# Nanobody mutations against a SnoaL-like domain protein

The starting design is a nanobody (VHH) that sits across the strands of a SnoaL-like domain-containing protein from Actinomycetota. All structures and binding outcomes here are computed, not measured.

Target sequence: MAYDVEIVRRAFIAFEHRDAGALLEICSPHIVFEPVTARLAAGGEPYCGHAGMLRYLDDVARVWQELRPTPDRYRTGEGGLVVATGRVYAWGVGRVIDSPAGWLWRVEDGRITYGRVFGTAAGALEAAGMLTPDA

Starting design: EVQLVESGGGLVQPGGSLRLSCAASGYTDGINSMGWYRQAPGKGREFVAAISSTGIAKYADSVKGRFTISRDNSKNTVYLQMNSLRAEDTAVYYCAAFVGFVTFTDYWGQGTQVTVSS

Predicted complex (target, then binder):
């Protein structure tokens, strides 16, 4: 629904501004958030609950001087499924990233219950079952 | 996982130039950023330059205008062109590759010596 996309837009704004209050207002106490996973490298543990989201914000602040997620397109599915696709620019601690990105979200009762970040748009769309050849 | 091999170091006079290369092998698909760091005798390792997978480059203030980082994604190789070298550029130069986003796995080369001396 359009309201679910609005919740996700608010999450992107909260992440960019590192606004913990705004983020916790829209996150379920049972949220599971999986950052971009280089699964072949160590790390990438999920962040769980409000305490986990606060830890995620702290981890981001330690690493990134500049962080700009730019979701360009949104698609919705059943059960509050929202996929955003776009790009991420980030700079900090001697690292610069400019890459495509996808985000898979689930919104239930006006709160995000699940989030996962992908290094490609296609990855997020595949995970959501949204790669359809209708055009 | 990722292996990095530097080359191109050596002895050069002040005002001279060197070009460092760093070839990455192994699992390179997850590398989001690569760069160069250096460590002079008795000092900590310091950032020199970084480059994104799409070619966006960042530099330490001390090397801006003299050093240029670039990459050839078809060879998984980054380069550091060092011009107008000074004695204070003398250091071991390390290539680095970073896999991940918030939680990184860092890969480092073994380093290549650059000595700027008359």
């Amino acid at each position: 629904m359009a309201y679910d996309v609005e919740i996700v837009r608010r999450a992107f704004i909260a992440f960019e501004h590192r606004d913990a209050g705004a983020l916790l207002e829209i996150c379920s106490p049972h949220i599971v958030f999986e950052p971009v996973t280089a699964r072949l490298a160590a790390g990438g543990e999920p962040y769980c609950g409000h305490a986990g989201m606060l830890r995620y914000l702290d981890d981001v602040a330690r690493v990134w001087q500049e962080l700009r997620p730019t979701p360009d397109r949104y698609r919705t599915g059943e059960g509050g499924l929202v996929v955003a696709t776009g790009r991420v620019y980030a700079w900090g601690v001697g690292r610069v990233i400019d890459s495509p990105a996808g985000w898979l979200w689930r919104v239930e009762d006006g709160r995000i219950t699940y989030g996962r970040v992908f290094g490609t748009a296609a990855g997020a769309l595949e995970a959501a079952g949204m790669l359809t050849p209708d055009a | 996982e990722v292996q990095l091999v530097e080359s191109g170091g050596g002895l050069v006079q002040p005002g001279g130039s060197l070009r460092l290369s760093c070839a990455a092998s192994g699992y390179t698909d997850g590398i989001n950023s690569m760069g160069w760091y250096r460590q002079a005798p008795g000092k900590g390792r310091e950032f020199v330059a970084a480059i994104s997978s799409t070619g966006i480059a960042k530099y330490a203030d001390s090397v801006k205008g003299r050093f240029t980082i670039s990459r050839d994604n078809s060879k998984n190789t980054v380069y550091l062109q060092m011009n107008s070298l000074r004695a204070e550029d003398t250091a071991v130069y390390y290539c680095a590759a970073f896999v991940g986003f918030v939680t990184f796995t860092d890969y480092w080369g073994q380093g290549t010596q650059v000595t700027v001396s008359s």

Numbering is sequential along each chain, rather than by an antibody scheme. Target residues are labelled as such; all others belong to the binder.

The interface centres on target strand R95–D98. In CDR1, N32 rests on target I97, while S33 touches target R95 and hydrogen-bonds to the target V96 backbone. CDR2 residues S52, T54, I56 and K58 cover target Y89, W91 and V96–D98. Framework Y37 and F47 meet the target's G94 loop. In CDR3, F101 reaches target V36, V88 and I97, F98 and F104 lie against target R95, and D106 forms a salt bridge with that arginine.

## Design 1

With T54A, F98S and F104M, predicted affinity is essentially unchanged, and the starting design remains the running best. A54 still touches target D98 but lacks the hydroxyl that hydrogen-bonded to it. S98 adds a hydrogen bond to target R95, and flexible M104 keeps target R95 and I97 while reaching target W64. These gains and losses may cancel.

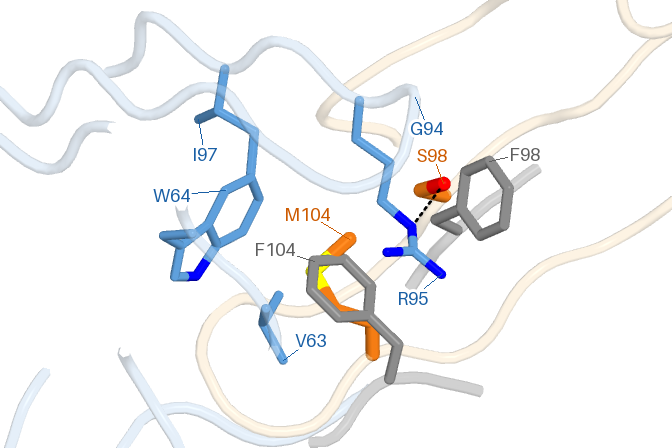
F104M and F98S near target W64, R95 and I97, with old side chains gray, new ones orange and target residues blue. Each close-up shows one of several predicted models, with close polar atoms joined by dashes; the text follows the consensus of the predictions, so the two can differ.

## Design 2

S33Y, T54N and G100E rank far worse, and no reliable pose emerges. S33 lay close against target R95 and V96, where a tyrosine ring may not fit. N54 replaces a hydrogen-bonding partner of target D98, and E100 adds charge where glycine made no stable contact. The individual effects cannot be separated.

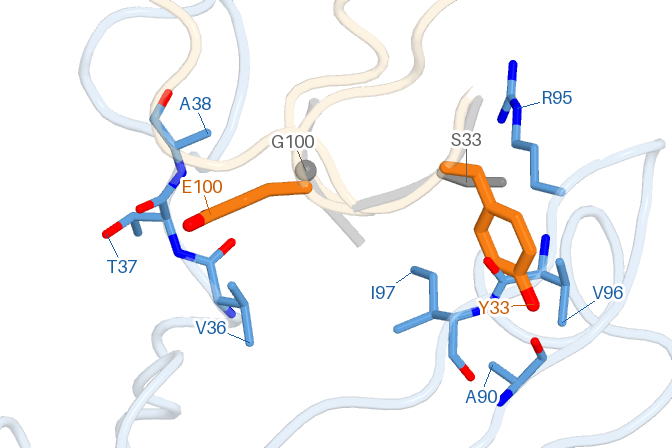
S33Y and G100E, laid onto the earlier pose, near target V36 and R95–I97.

## Design 3

The modelled interaction gets weaker with I56M, F104I and Y107F. M56 keeps the same partners, target Y89, V96 and D98, and position 107 stays off the interface. I104 retains target R95 but loses target I97, and the D106 salt bridge disappears. A short, branched side chain probably spans this surface less well than a ring.

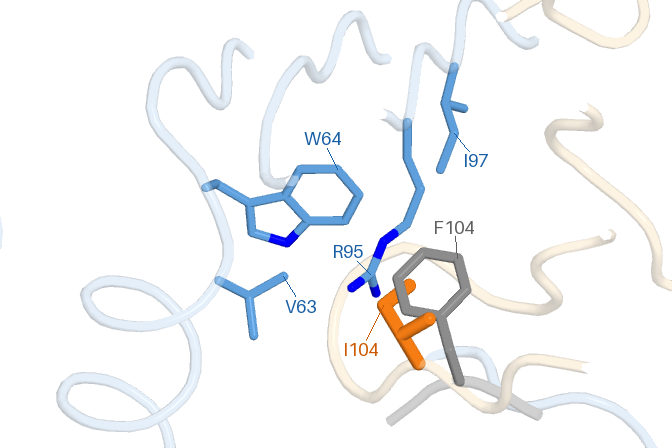
F104I beside target W64, R95 and I97.

## Design 4

Y27N, F98Q and F101L rank better, and this design becomes the running best. Position 27 makes no lasting contact before or after, and Q98 lies on target R95 as phenylalanine did. L101 keeps target V36 and V88, trading target I97 for target A101 and G119. Leucine may settle more easily into this nonpolar site, although no mutation is tested alone.

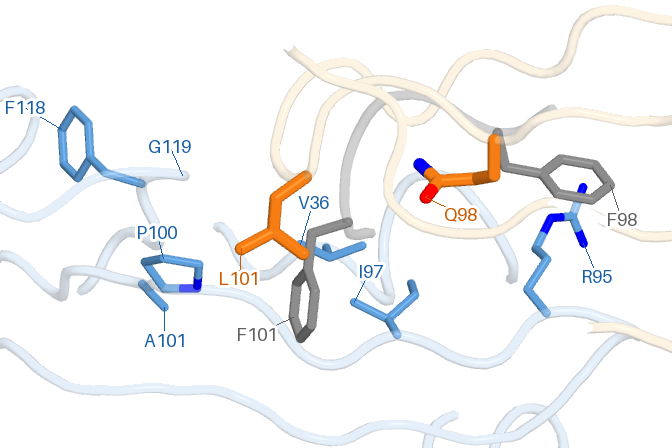
F101L and F98Q, with the old binder laid onto the new pose, near target V36, R95, I97, A101 and G119.

## Design 5

K58R, F104L and D106S are predicted to destabilize the complex. In the running best, K58 pairs with target E66 and hydrogen-bonds to target Y89; arginine preserves both. F104, however, now spans target V36, L40, W64, R95 and I97, of which leucine keeps only L40 and I97. S106 cannot form the salt bridge to target R95. These losses probably outweigh a new hydrogen bond from S52 to target D98.

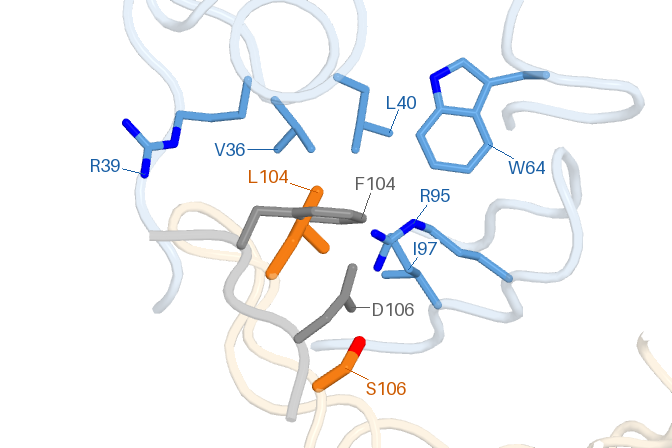
F104L and D106S among target V36, L40, W64, R95 and I97.

## Design 6

Predicted affinity falls sharply with T54S, L101K and T103Y, and the binder's placement becomes uncertain. Lysine would bring a charge to the nonpolar site beside target V36 and V88, a plausible cause. S54 keeps the hydroxyl that faced target D98, while Y103 adds bulk where threonine only grazed target R39.

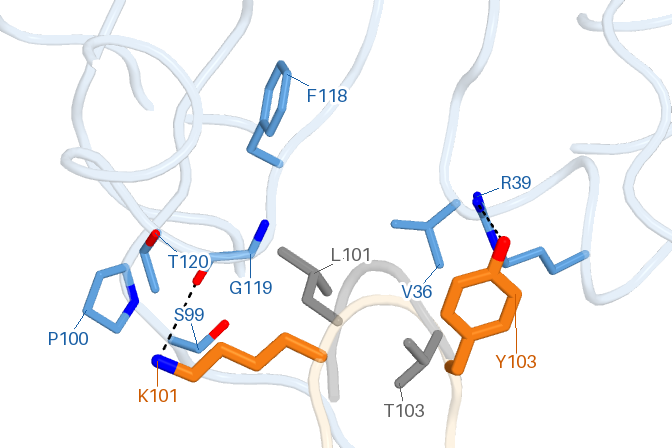
L101K and T103Y with target V36, R39, F118 and G119.

## Design 7

The combination S52Y, K58W and F104Q is far inferior by the score and yields no dependable pose. Tyrosine may crowd target V96 and I97, where S52 sat. Tryptophan removes the charge that paired with target E66, and glutamine puts a polar amide on the largely hydrophobic patch that F104 covered.

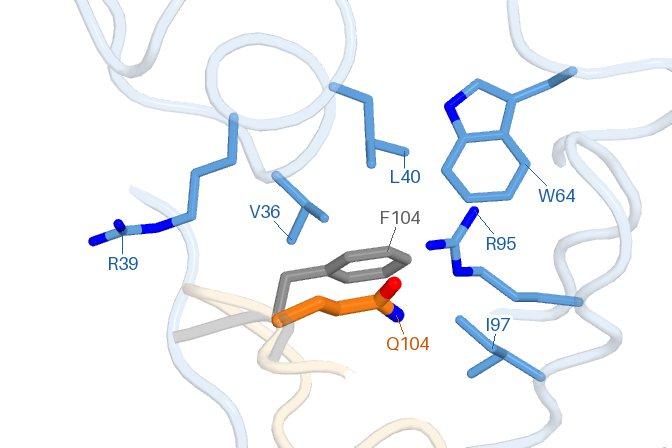
F104Q, laid onto the earlier pose, near target V36, L40, W64 and I97.

## Design 8

S33N, L101N and T103S make the modelled interaction much weaker. N33 keeps the hydrogen bond to the target V96 backbone but leaves target R95. N101 gives up packing on target V36 and V88 for hydrogen bonds to target S99 and the G119 backbone. S103 remains marginal, and F104 loses target W64. The new polar bonds apparently do not repay the lost packing.

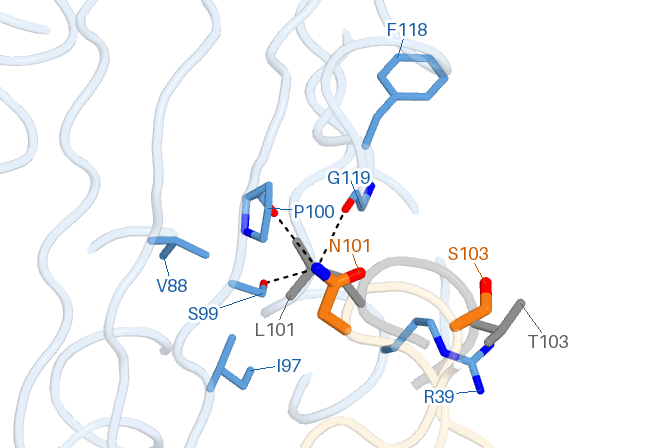
L101N and T103S near target R39, V88, S99 and G119.

## Design 9

The design carrying N32V, S52G and D106N ranks far worse. V32 leaves target I97 for target S99 and forms a backbone hydrogen bond with target D98, which S53 and T54 also engage through backbone bonds. G52 has no side chain to pack on target V96 and I97, and neutral N106 loses target R95. F47 also leaves target W91, suggesting an unfavorable shift in seating.

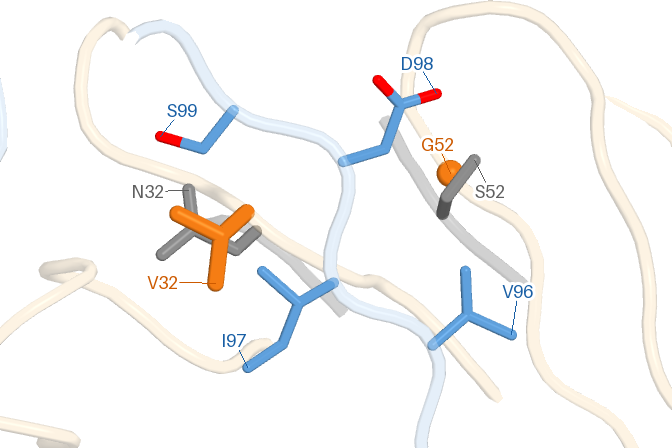
N32V and S52G along target V96–S99.

## Design 10

By the score, D29S, Q98F and T103F give an inferior design. The mutated sites offer little explanation: position 29 stays out of contact, 98 still lies on target R95, and 103 still only brushes target R39. Elsewhere, L101 trades target A101 for target I97, S33 leaves target R95, and Y37 loses its hydrogen bond to the target V93 backbone.

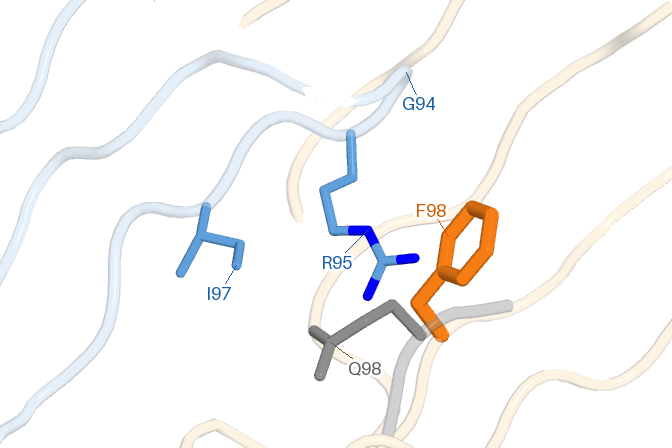
Q98F beside target G94, R95 and I97.

## Design 11

A50T, T103A and F104S are predicted to destabilize the complex severely, leaving no well-defined pose. A50 and T103 had only marginal contacts, whereas F104 bridged the target's helix and strand. Serine is too small and polar to do the same, making it the likeliest cause, though T50 could also crowd target G94 and V96.

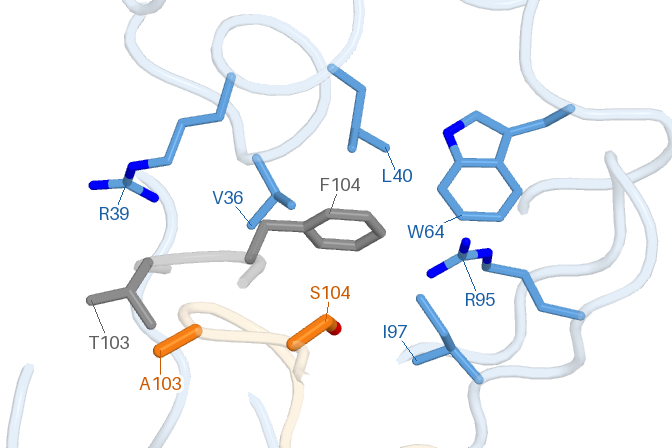
F104S and T103A near target R39, L40, W64 and I97.

## Design 12

Predicted affinity rises with S33D, Q98M and F104W, which join the design 4 background as the new running best. D33 keeps the hydrogen bond to the target V96 backbone and gives target R95 a second salt bridge. M98 extends from target R95 to target I97. W104 retains every partner of phenylalanine and adds target V93. Any of these gains could help offset the contacts lost from N32 to target I97 and from L101 to target A101.

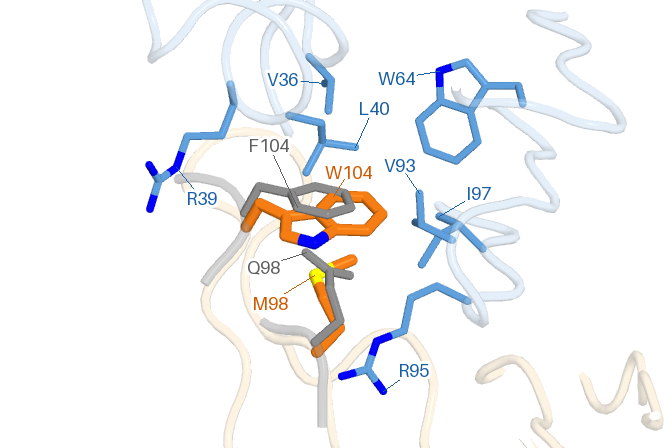
F104W and Q98M among target L40, W64, V93, R95 and I97.

## Design 13

With N32F, K58A and W104V, the modelled interaction gets far weaker and no pose is trustworthy. Alanine cannot pair with target E66 or hydrogen-bond to target Y89, and valine could cover little of tryptophan's broad patch. F32 adds a ring where asparagine only skimmed target I97 and S99. The two truncations probably matter most.

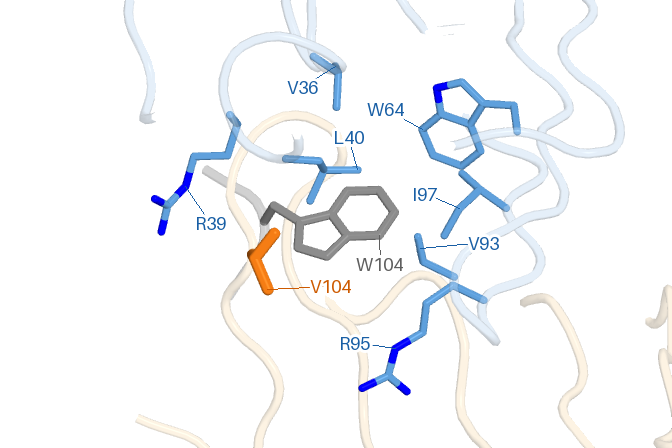
W104V, laid onto the earlier pose, near target V36, L40, W64, V93 and I97.

## Design 14

D33S, M98L and T103S rank worse. S33 keeps the bond to the target V96 backbone but loses the salt bridge to target R95. L98 retains both partners of methionine. S103 loses the backbone hydrogen bond that T103 makes with target R39 in the running best, and K58 no longer pairs with target E66. The result is consistent with a benefit from D33, without isolating it.

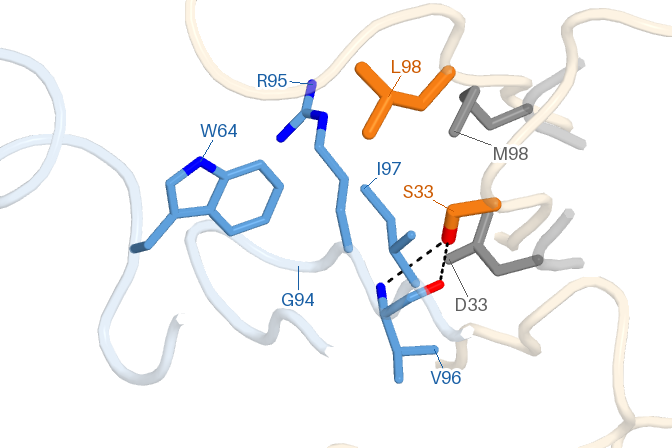
D33S and M98L along target R95–I97.

## Design 15

I51Y, T54Y and A96G cause a large fall in predicted affinity, with the pose unresolved. I51 and A96 scarcely met the target, so their replacement may disturb the nanobody's own structure. Y54 puts a bulky ring where threonine hydrogen-bonded to target D98.

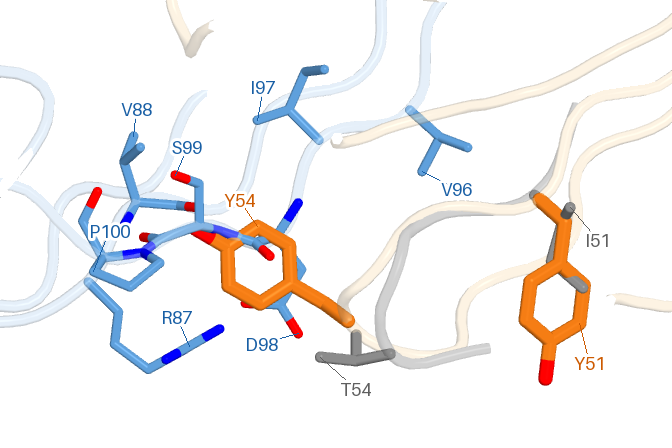
T54Y and I51Y, laid onto the earlier pose, near target R87 and V96–S99.

## Design 16

Together, A97W, V102L and D106W are far inferior by the score, and the binder finds no convincing placement. W106 removes a salt bridge to target R95, while W97 adds great bulk at the base of CDR3, close to the same arginine. V102L is a milder change at a position that rested on target F118.

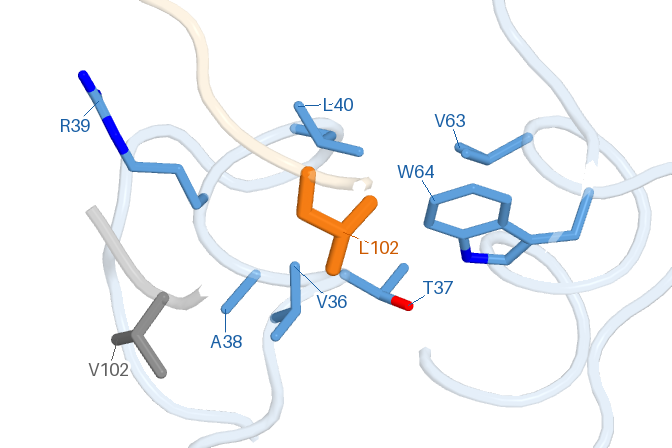
V102L, laid onto the earlier pose, near target V36–L40 and W64.

## Design 17

D33F, T54H and A96Q are predicted to destabilize the complex greatly, and again no pose is reliable. F33 removes the charge facing target R95 and, like tyrosine earlier, may be too large. H54 replaces the compact partner of target D98, while Q96 enlarges a residue that hardly reached target R95.

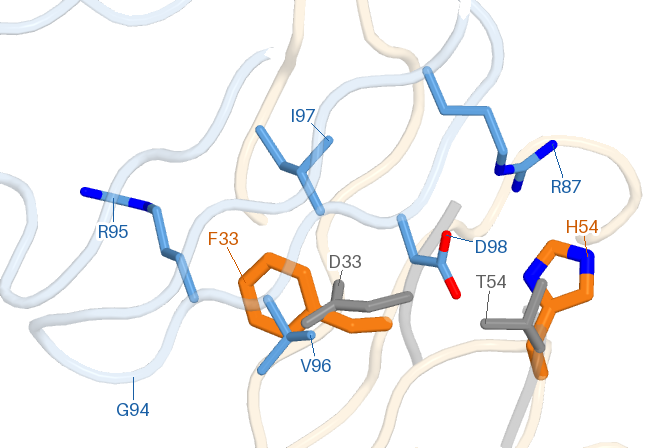
D33F and T54H near target R87 and R95–D98.

## The final design

Design 12 is the overall best and ranks far better than the start, with a confidently predicted interface. Its net mutations are Y27N, S33D, F98M, F101L and F104W.

Final design: EVQLVESGGGLVQPGGSLRLSCAASGNTDGINDMGWYRQAPGKGREFVAAISSTGIAKYADSVKGRFTISRDNSKNTVYLQMNSLRAEDTAVYYCAAMVGLVTWTDYWGQGTQVTVSS

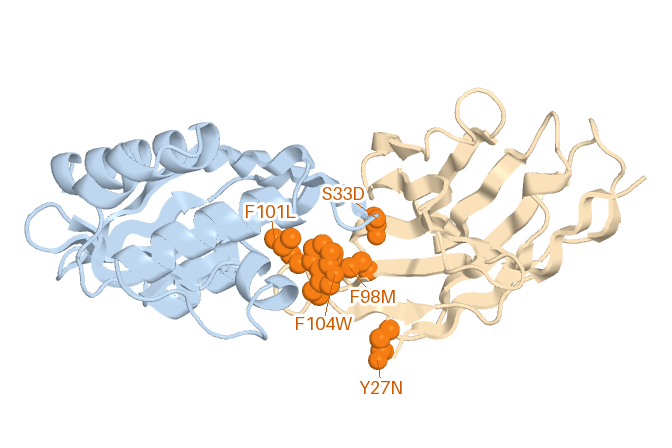
The final complex, with the target pale blue, the binder pale orange and side chains that differ from the start as orange spheres.

## What the predictions favor

Because mutations always come in groups, these preferences are inferred. Target R95 appears to anchor the interface, and the predictions favor acidic residues on it at both 33 and 106. Every design that replaces D106 ranks worse.

Position 104 favors a large aromatic, with tryptophan covering target V36, L40, W64, V93, R95 and I97. Methionine is tolerated in the starting background, but designs with branched aliphatic or polar residues there rank worse. Position 101 favors a hydrophobic residue such as leucine against target V36 and V88, rather than lysine or asparagine. Position 98 is more permissive; methionine reaches both target R95 and I97.

In CDR2, the predictions favor keeping K58 for target E66 and Y89, I56 over target V96, and compact S52 and T54 along the strand, although the T54 hydrogen bond appears dispensable. Framework Y37 and F47 hold the target's G94 loop. The main changes to avoid are aromatic rings at 33, 52 and 54, lost charges around target R95, and hydrogen bonds gained at the expense of hydrophobic packing at 101.